The binder covers a patch of a GTP-dependent dephospho-CoA kinase from unclassified Candidatus Bathyarchaeota. The patch runs from a helix across several loops and mixes charged side chains with nonpolar ones and accessible backbone. All structures and outcomes here are computed, and none comes from a binding measurement.

Target sequence: MNPLPDRKVTPIRVLTPNLRKRLKSPLGVLIRGHPDRTVRRLKEIMDDECPTELVSVGDEVSKSMIERGIVPRVLIVDGKIMRKPVTPIRVDVDHVLRVRNPAGRITEDAFSGVREAFKMDGRVKVLVDGEEDLLTLPAILNAPPGSFVVYGQPREGIVLVRVTDEAKEMARRIVEEMEEKKD

Starting binder: MPKISYSEFLELLFRLARGPRSAEDREAFVAALRRFLSDEDAERLREKLRNGKLRQRDQYPFARAAARAQ

Predicted starting complex, target first:
């Protein structure tokens, strides 16, 4: 009998230099401007398109959305907003999933935590020990079709990823291009 | 009643699915149903609310309709 390989091998996905350069471009639609403008535009789009789920990746974008009345069901954050004396994100959540994800990587732990967040009822915070930015990819892969995944583009605005079959295929190819390493 | 956004509508769904409900939340949710949902889905959710069977996952019929449009 062949063993179940996915239980014995837990690969880590590591960014390559080429992929790092490609990922500087937005994965979806860039909405430029101050948070008042970008969140207002997001509200308009949500009213028109009625997304299945709403996911935020990153502390700043999550805070900007929540402060302006848009509360994601799944939030992927590290809990650290640049060590400035700012109010922490304040939202009631039903579940907190803690994952470890070093910079430039997607660990099996982080991948599984994001996947599990979409299986839970209620509001879920995925609290990342490390960096959460690459977890946009597991979010796209695991969110139901028709969902929105929103992340920040520093100094420019926010990026809206509409979770279509095309977006999932894009995210899948990016993860497959990442280098496999054993944890 | 004020015109609510879709994000406010989802928050109403979450509150109403969790337990005891204000008349205000119920009225706001019912008033918004047809704005965001087909007539069929709106009636299905209204009936689930009436019977105390509304669940957070009841938003997933929106998802299935949106996914087919993709």

The binder has four helices. On the first, Y6 rests against the target's M46, C50 and P51, while E11 and R18 form salt bridges with the target's R123 and D94. The fourth brings Q56, R57 and Y60 to the target's R73, D121 and E53, respectively. Each design edits the parent sequence, the best binder so far, and is compared with it.

What follows from R to L at position 35, Q to E at 56 and A to G at 67? Together they are predicted to weaken binding sharply, leaving no reliable pose. Only Q56 had a steady contact, with the target's R73. Glycine can destabilize a helix, but no single edit can be blamed.

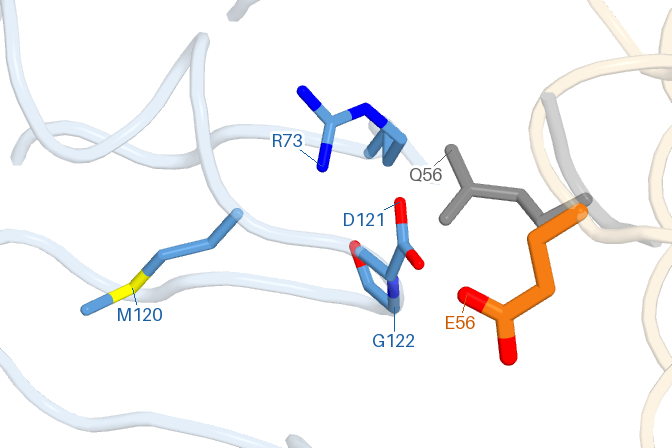
Q to E at position 56, laid onto the parent's pose near target R73 and D121, with the old side chain gray, the new one orange and target residues blue. The close-ups each come from a single predicted structure, whose polar contacts are dashed; the text counts only contacts that most of the models share.

How does S to K at position 5 fare? Predicted binding falls steeply. The loop serine only grazed the target's D47, and although lysine should suit an acidic neighbor, the binder finds no convincing placement. The contacts do not explain why.

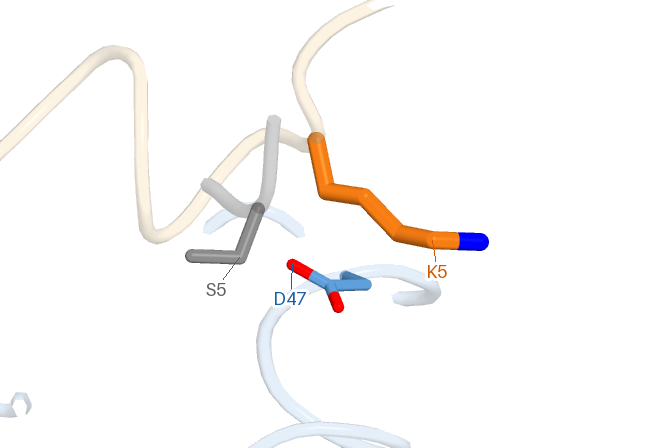
S to K at position 5, with target D47.

What about S to D at position 5, R to Q at 18 and Q to A at 70? The set is predicted to weaken binding. D5 puts negative charge beside the target's D47, and Q18 gives up the salt bridge to the target's D94. Either could be costly, while position 70 makes no steady contact before or after.

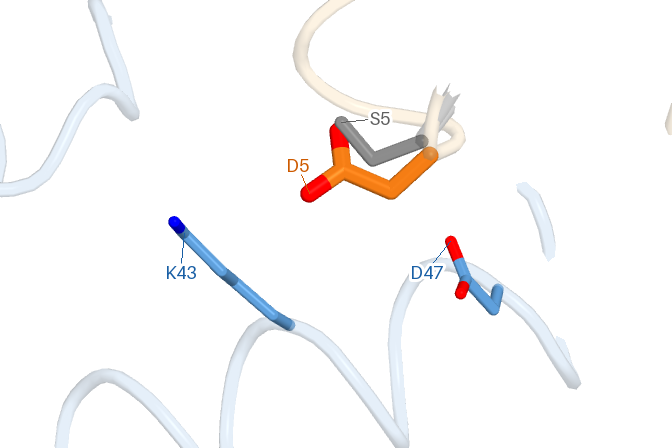
S to D at position 5, with target K43 and D47.

What does Y to W at position 6 do? It is predicted to weaken binding. Tryptophan keeps tyrosine's contacts with the target's M46, D47, C50 and P51, but the binder shifts and its R57 loses the salt bridge to the target's D121. The larger ring may fit only at the expense of contacts elsewhere.

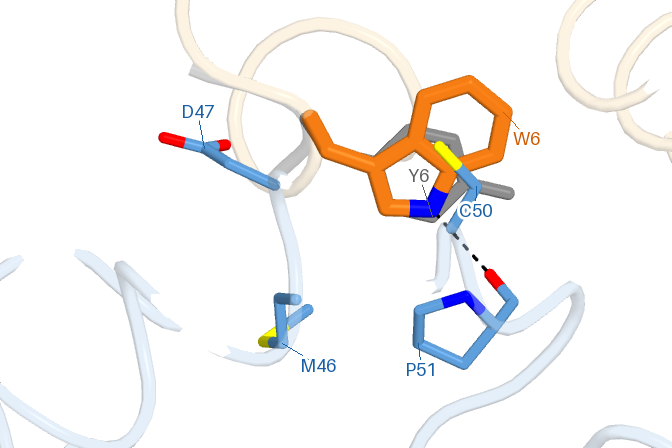
Y to W at position 6, with target M46, D47, C50 and P51.

And F to S at position 14 with F to I at 36? Predicted binding stays about level. The smaller side chains largely withdraw from the target's R123 and C50, and binder Y6 loses its backbone hydrogen bond to D47. New packing by binder R18, R55 and Q56 on the target's D92, D121 and G122 may compensate.

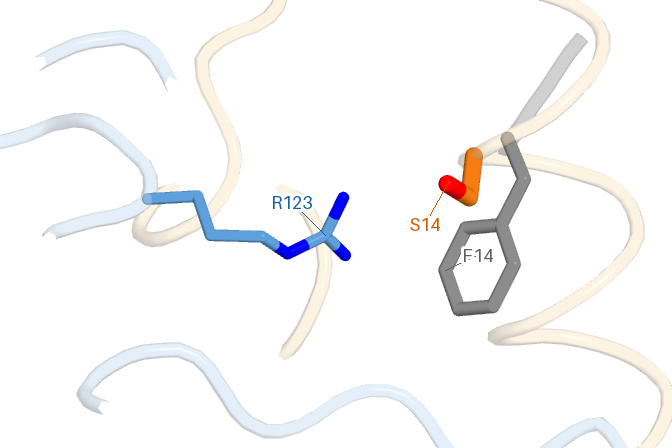
F to S at position 14 near target R123, with the old binder laid onto the new pose.

What happens when S to K at position 5 accompanies Q to E at 56? The pair is predicted to strengthen binding and enters the parent sequence. K5 lies against the target's D47. E56 keeps the contact with the target's R73, adds G122 and forms a salt bridge with R123, which neutral glutamine cannot do. Binder R57 gains a salt bridge to the target's E53 and a backbone hydrogen bond to D121, and binder Y60 bonds to the backbone of R73. Since K5 alone fared badly, E56 appears important, though it may need the lysine.

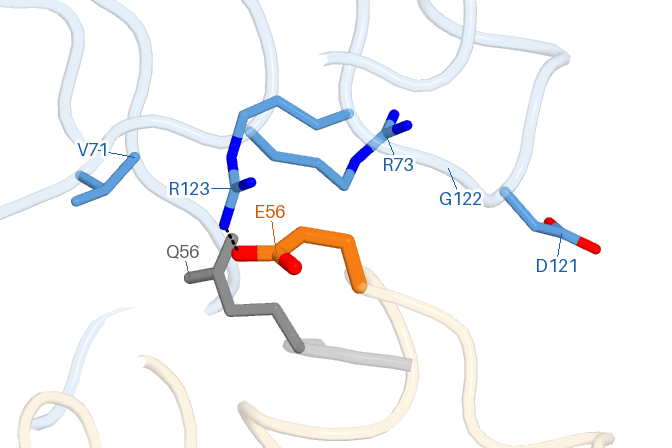
Q to E at position 56 near target R73, G122 and R123, with the old binder laid onto the new pose.

What comes of P to L at position 2, S to T at 7 and R to M at 50? Predicted binding strengthens, and all three are carried forward. At the start of the first helix, T7 retains serine's packing on the target's K43 and hydrogen bonds to D47, while also meeting M46 and I70, plausibly through its extra methyl group. Binder E11 gains a salt bridge to K43. Positions 2 and 50 stay off the target, but their share cannot be separated.

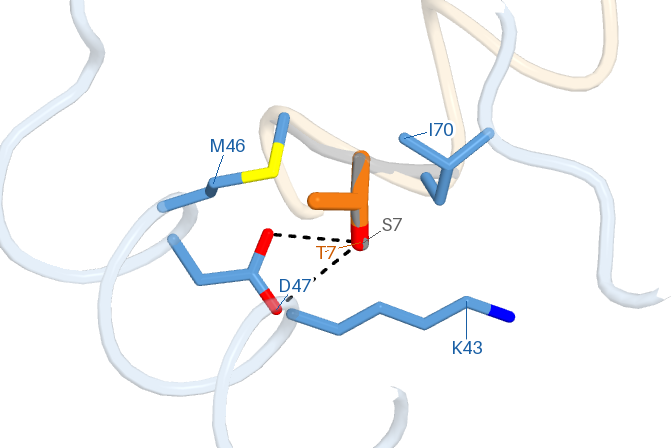
S to T at position 7, with target K43, M46, D47 and I70.

How do Y to E at position 6, L to V at 10 and F to W at 14 play out? They are predicted to weaken binding greatly, and the pose becomes uncertain. Glutamate replaces a well-packed ring with a negative charge near the target's D47, a plausible cause. Yet F14 had rested on the target's V71 and R123, and L10, without steady target contact, may support the fold.

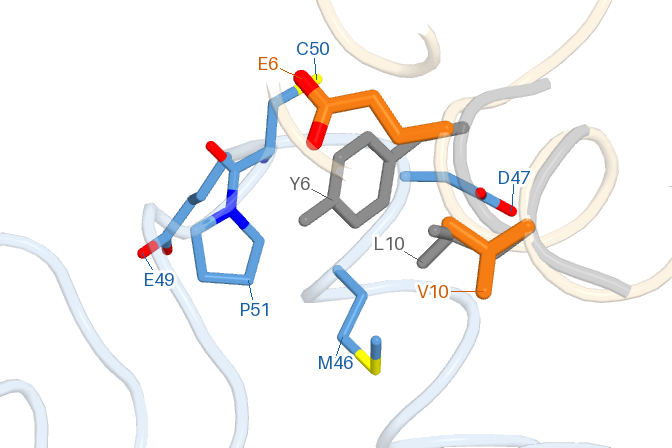
Y to E at position 6 and L to V at 10, laid onto the parent's pose near target M46, D47, C50 and P51.

What is the effect of Y to V at position 6 with E to Y at 11? A large loss of binding is predicted. Short V6 still reaches the target's D47 and C50 but loses M46 and P51. Y11 stays against the target's G69 without the salt bridge to K43. Binder R18 and Y60 also lose their holds on D94 and R73, so the disruption spreads beyond both edits.

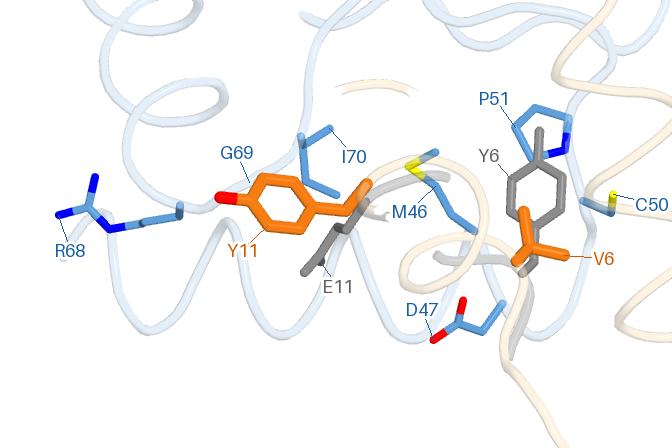
Y to V at position 6 and E to Y at 11, with target M46, C50, P51 and G69.

How does Y to W at position 60 compare? This edit is predicted to weaken binding severely. Tryptophan keeps the packing on the target's T52, E53 and R73 and adds L54, but the hydrogen bond to R73's backbone disappears, as does binder E11's salt bridge to K43. Tyrosine's hydroxyl may be worth more here than a broader ring.

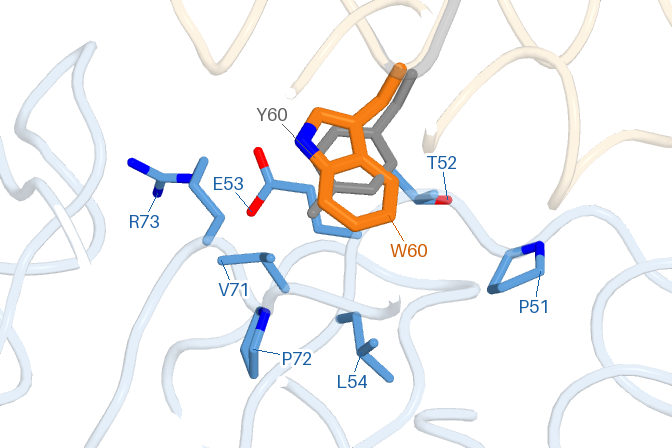
Y to W at position 60, with target T52, E53, L54 and R73.

What of K to L at position 5, L to K at 10 and R to I at 18? Binding is predicted to be much weaker. L5 still meets the target's D47 but offers no opposite charge, K10 merely brushes the target's V71, and I18 abandons the salt bridge to D94. Binder T7 and E11 lose contact with the target's K43. Any of the edits could contribute.

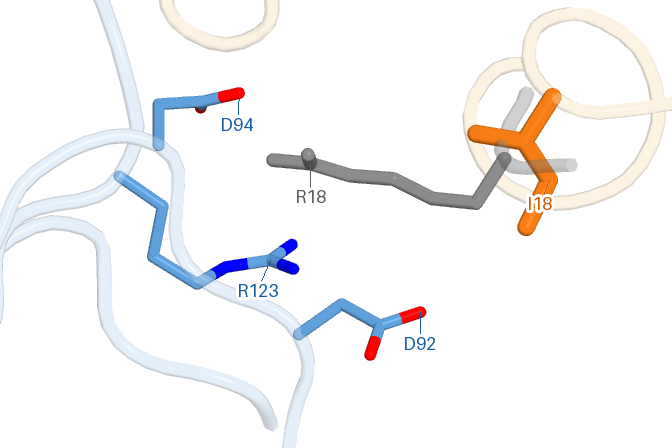
R to I at position 18, with target D92, D94 and R123.

Where does F to Q at position 14 lead? It is predicted to strengthen binding and joins the parent sequence. Phenylalanine packed against the target's V71 and R123, whereas glutamine hydrogen bonds to V71's backbone. The spot seems to suit a polar side chain long enough to reach that backbone, which the earlier serine did not.

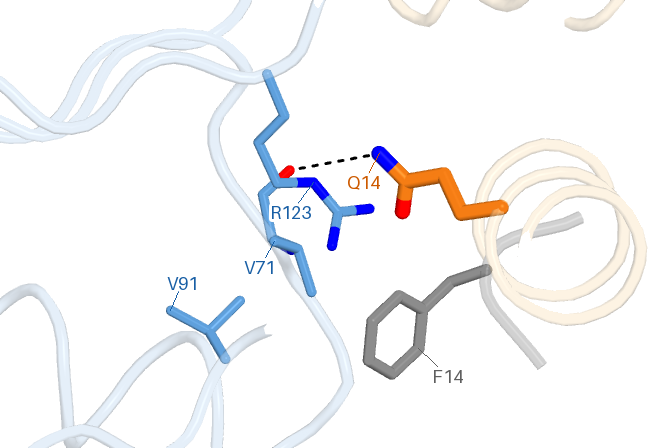
F to Q at position 14, with target V71 and R123.

What do R to Y at position 55 and A to V at 67 bring? Predicted binding is essentially unchanged. Y55, in a loop, leans on the target's D121 as arginine did, and V67 makes fuller contact with the target's C50. Binder R57 gains a hydrogen bond to M120's backbone, while binder E11 leaves G69, perhaps an even trade.

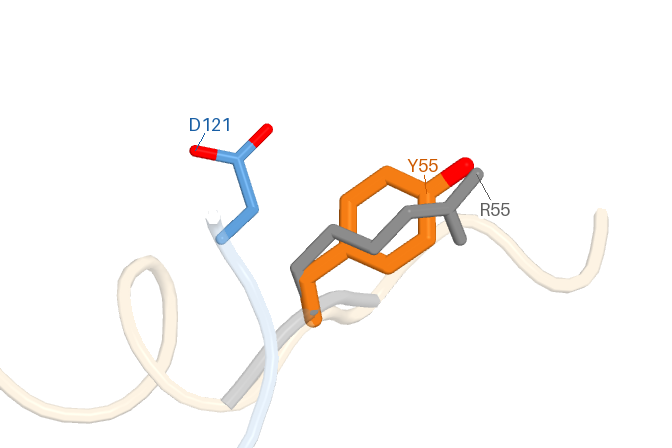
R to Y at position 55, with target D121.

And R to Y at position 55 by itself? The prediction again hardly moves. Both side chains pack on the target's D121, suggesting that a positive charge is not required here.

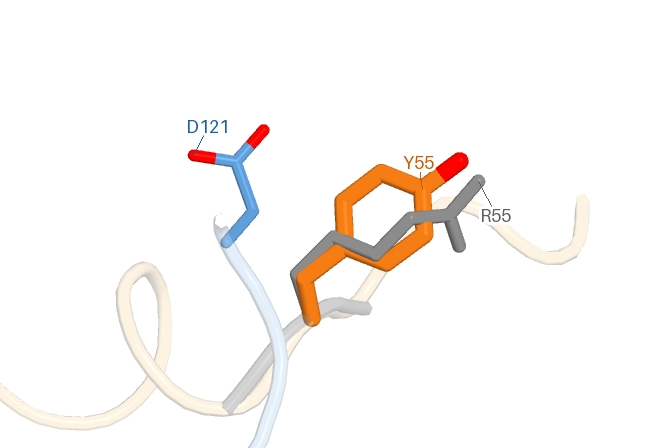
R to Y at position 55, with target D121.

What does R to A at position 68 change? No real difference in binding is predicted. Neither residue, late in the fourth helix, holds a steady contact with the target.

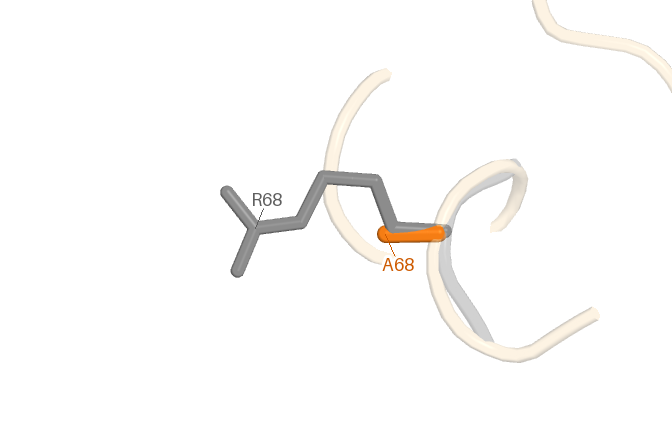
R to A at position 68, with no target residue close enough to draw.

How does R to G at position 18 combine with R to Y at 55 and A to V at 67? The combination is predicted to weaken binding. The latter two were neutral together and repeat their contacts, which points to G18. It loses the salt bridge to the target's D94 and the packing on R123, and may loosen the first helix. Binder Y60 also loses its hydrogen bond to R73's backbone.

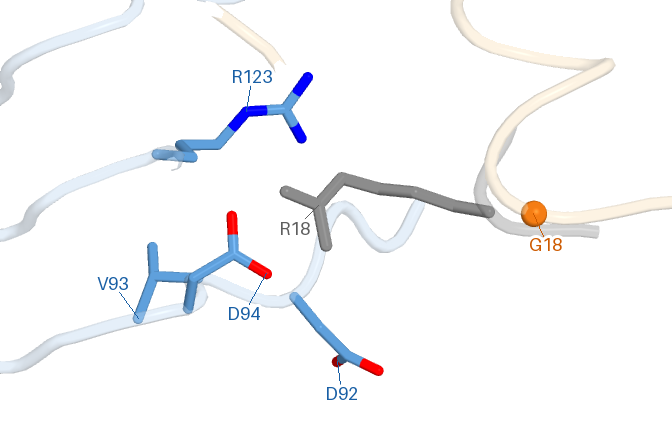
R to G at position 18, with target D92, D94 and R123.

What results from R to Q at position 18, E to R at 56 and Y to R at 60? Predicted binding drops heavily. Q18 leaves the target's D94, and R56 takes over that salt bridge but now faces R123 with a like charge. R60 bonds to the backbone of the target's V71 and gives up tyrosine's packing across T52, E53, L54 and R73. Binder Q14 and R57 lose their bonds to V71 and E53, and the blame cannot be divided.

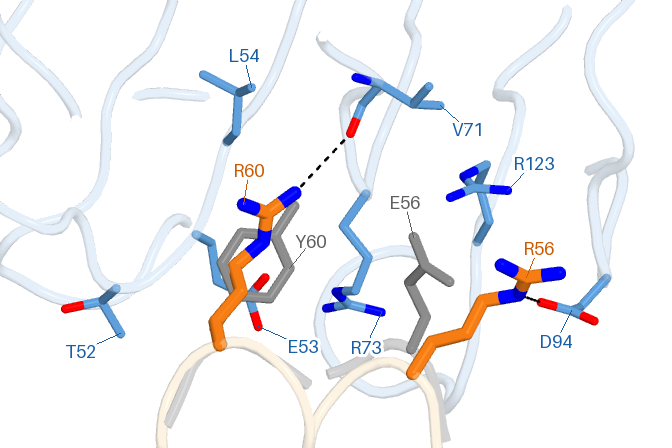
Y to R at position 60 and E to R at 56, with target E53, V71, R73, D94 and R123.

What happens with R to E at position 44? Binding is predicted to stay much the same. This third-helix position has no steady target contact with either charge.

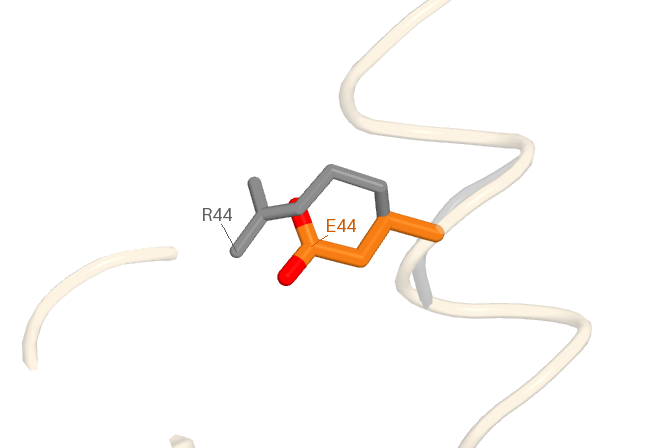
R to E at position 44, with no target residue close enough to draw.

The best design overall carries L2, K5, T7, Q14, M50 and E56. It has a confidently modelled interface and is predicted to bind far more strongly than the starting binder.

Final binder: MLKIKYTEFLELLQRLARGPRSAEDREAFVAALRRFLSDEDAERLREKLMNGKLRERDQYPFARAAARAQ

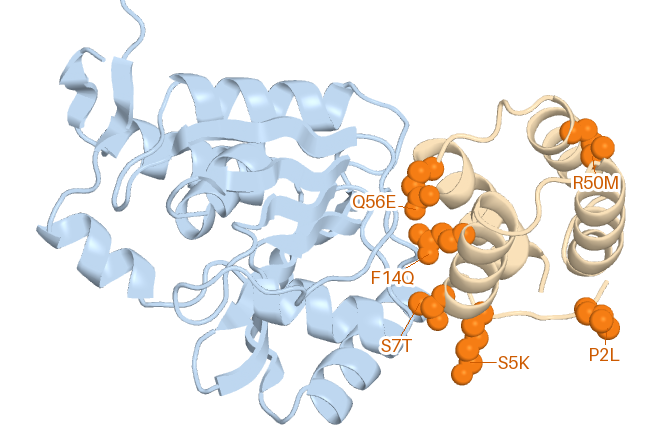
The final complex, with the target pale blue, the binder pale orange and side chains that differ from the start as orange spheres.

The predictions favor a binder with a tyrosine at position 6, against the target's M46, C50 and P51, and another at 60, spanning T52 to L54 and bonding to R73's backbone. Polar partners complete the interface: threonine at 7 for the target's D47, glutamine at 14 for V71's backbone, arginine at 18 for D94, glutamate at 56 for R123 and arginine at 57 for E53. Lysine at 5 and threonine at 7 are favored only in the combinations tried. Binder positions 44, 55 and 68 appear tolerant. The predictions argue against replacing either tyrosine, even with tryptophan, and against losing R18. Less certainly, they discourage placing like charges beside the target's D47 or, at position 56, beside R123.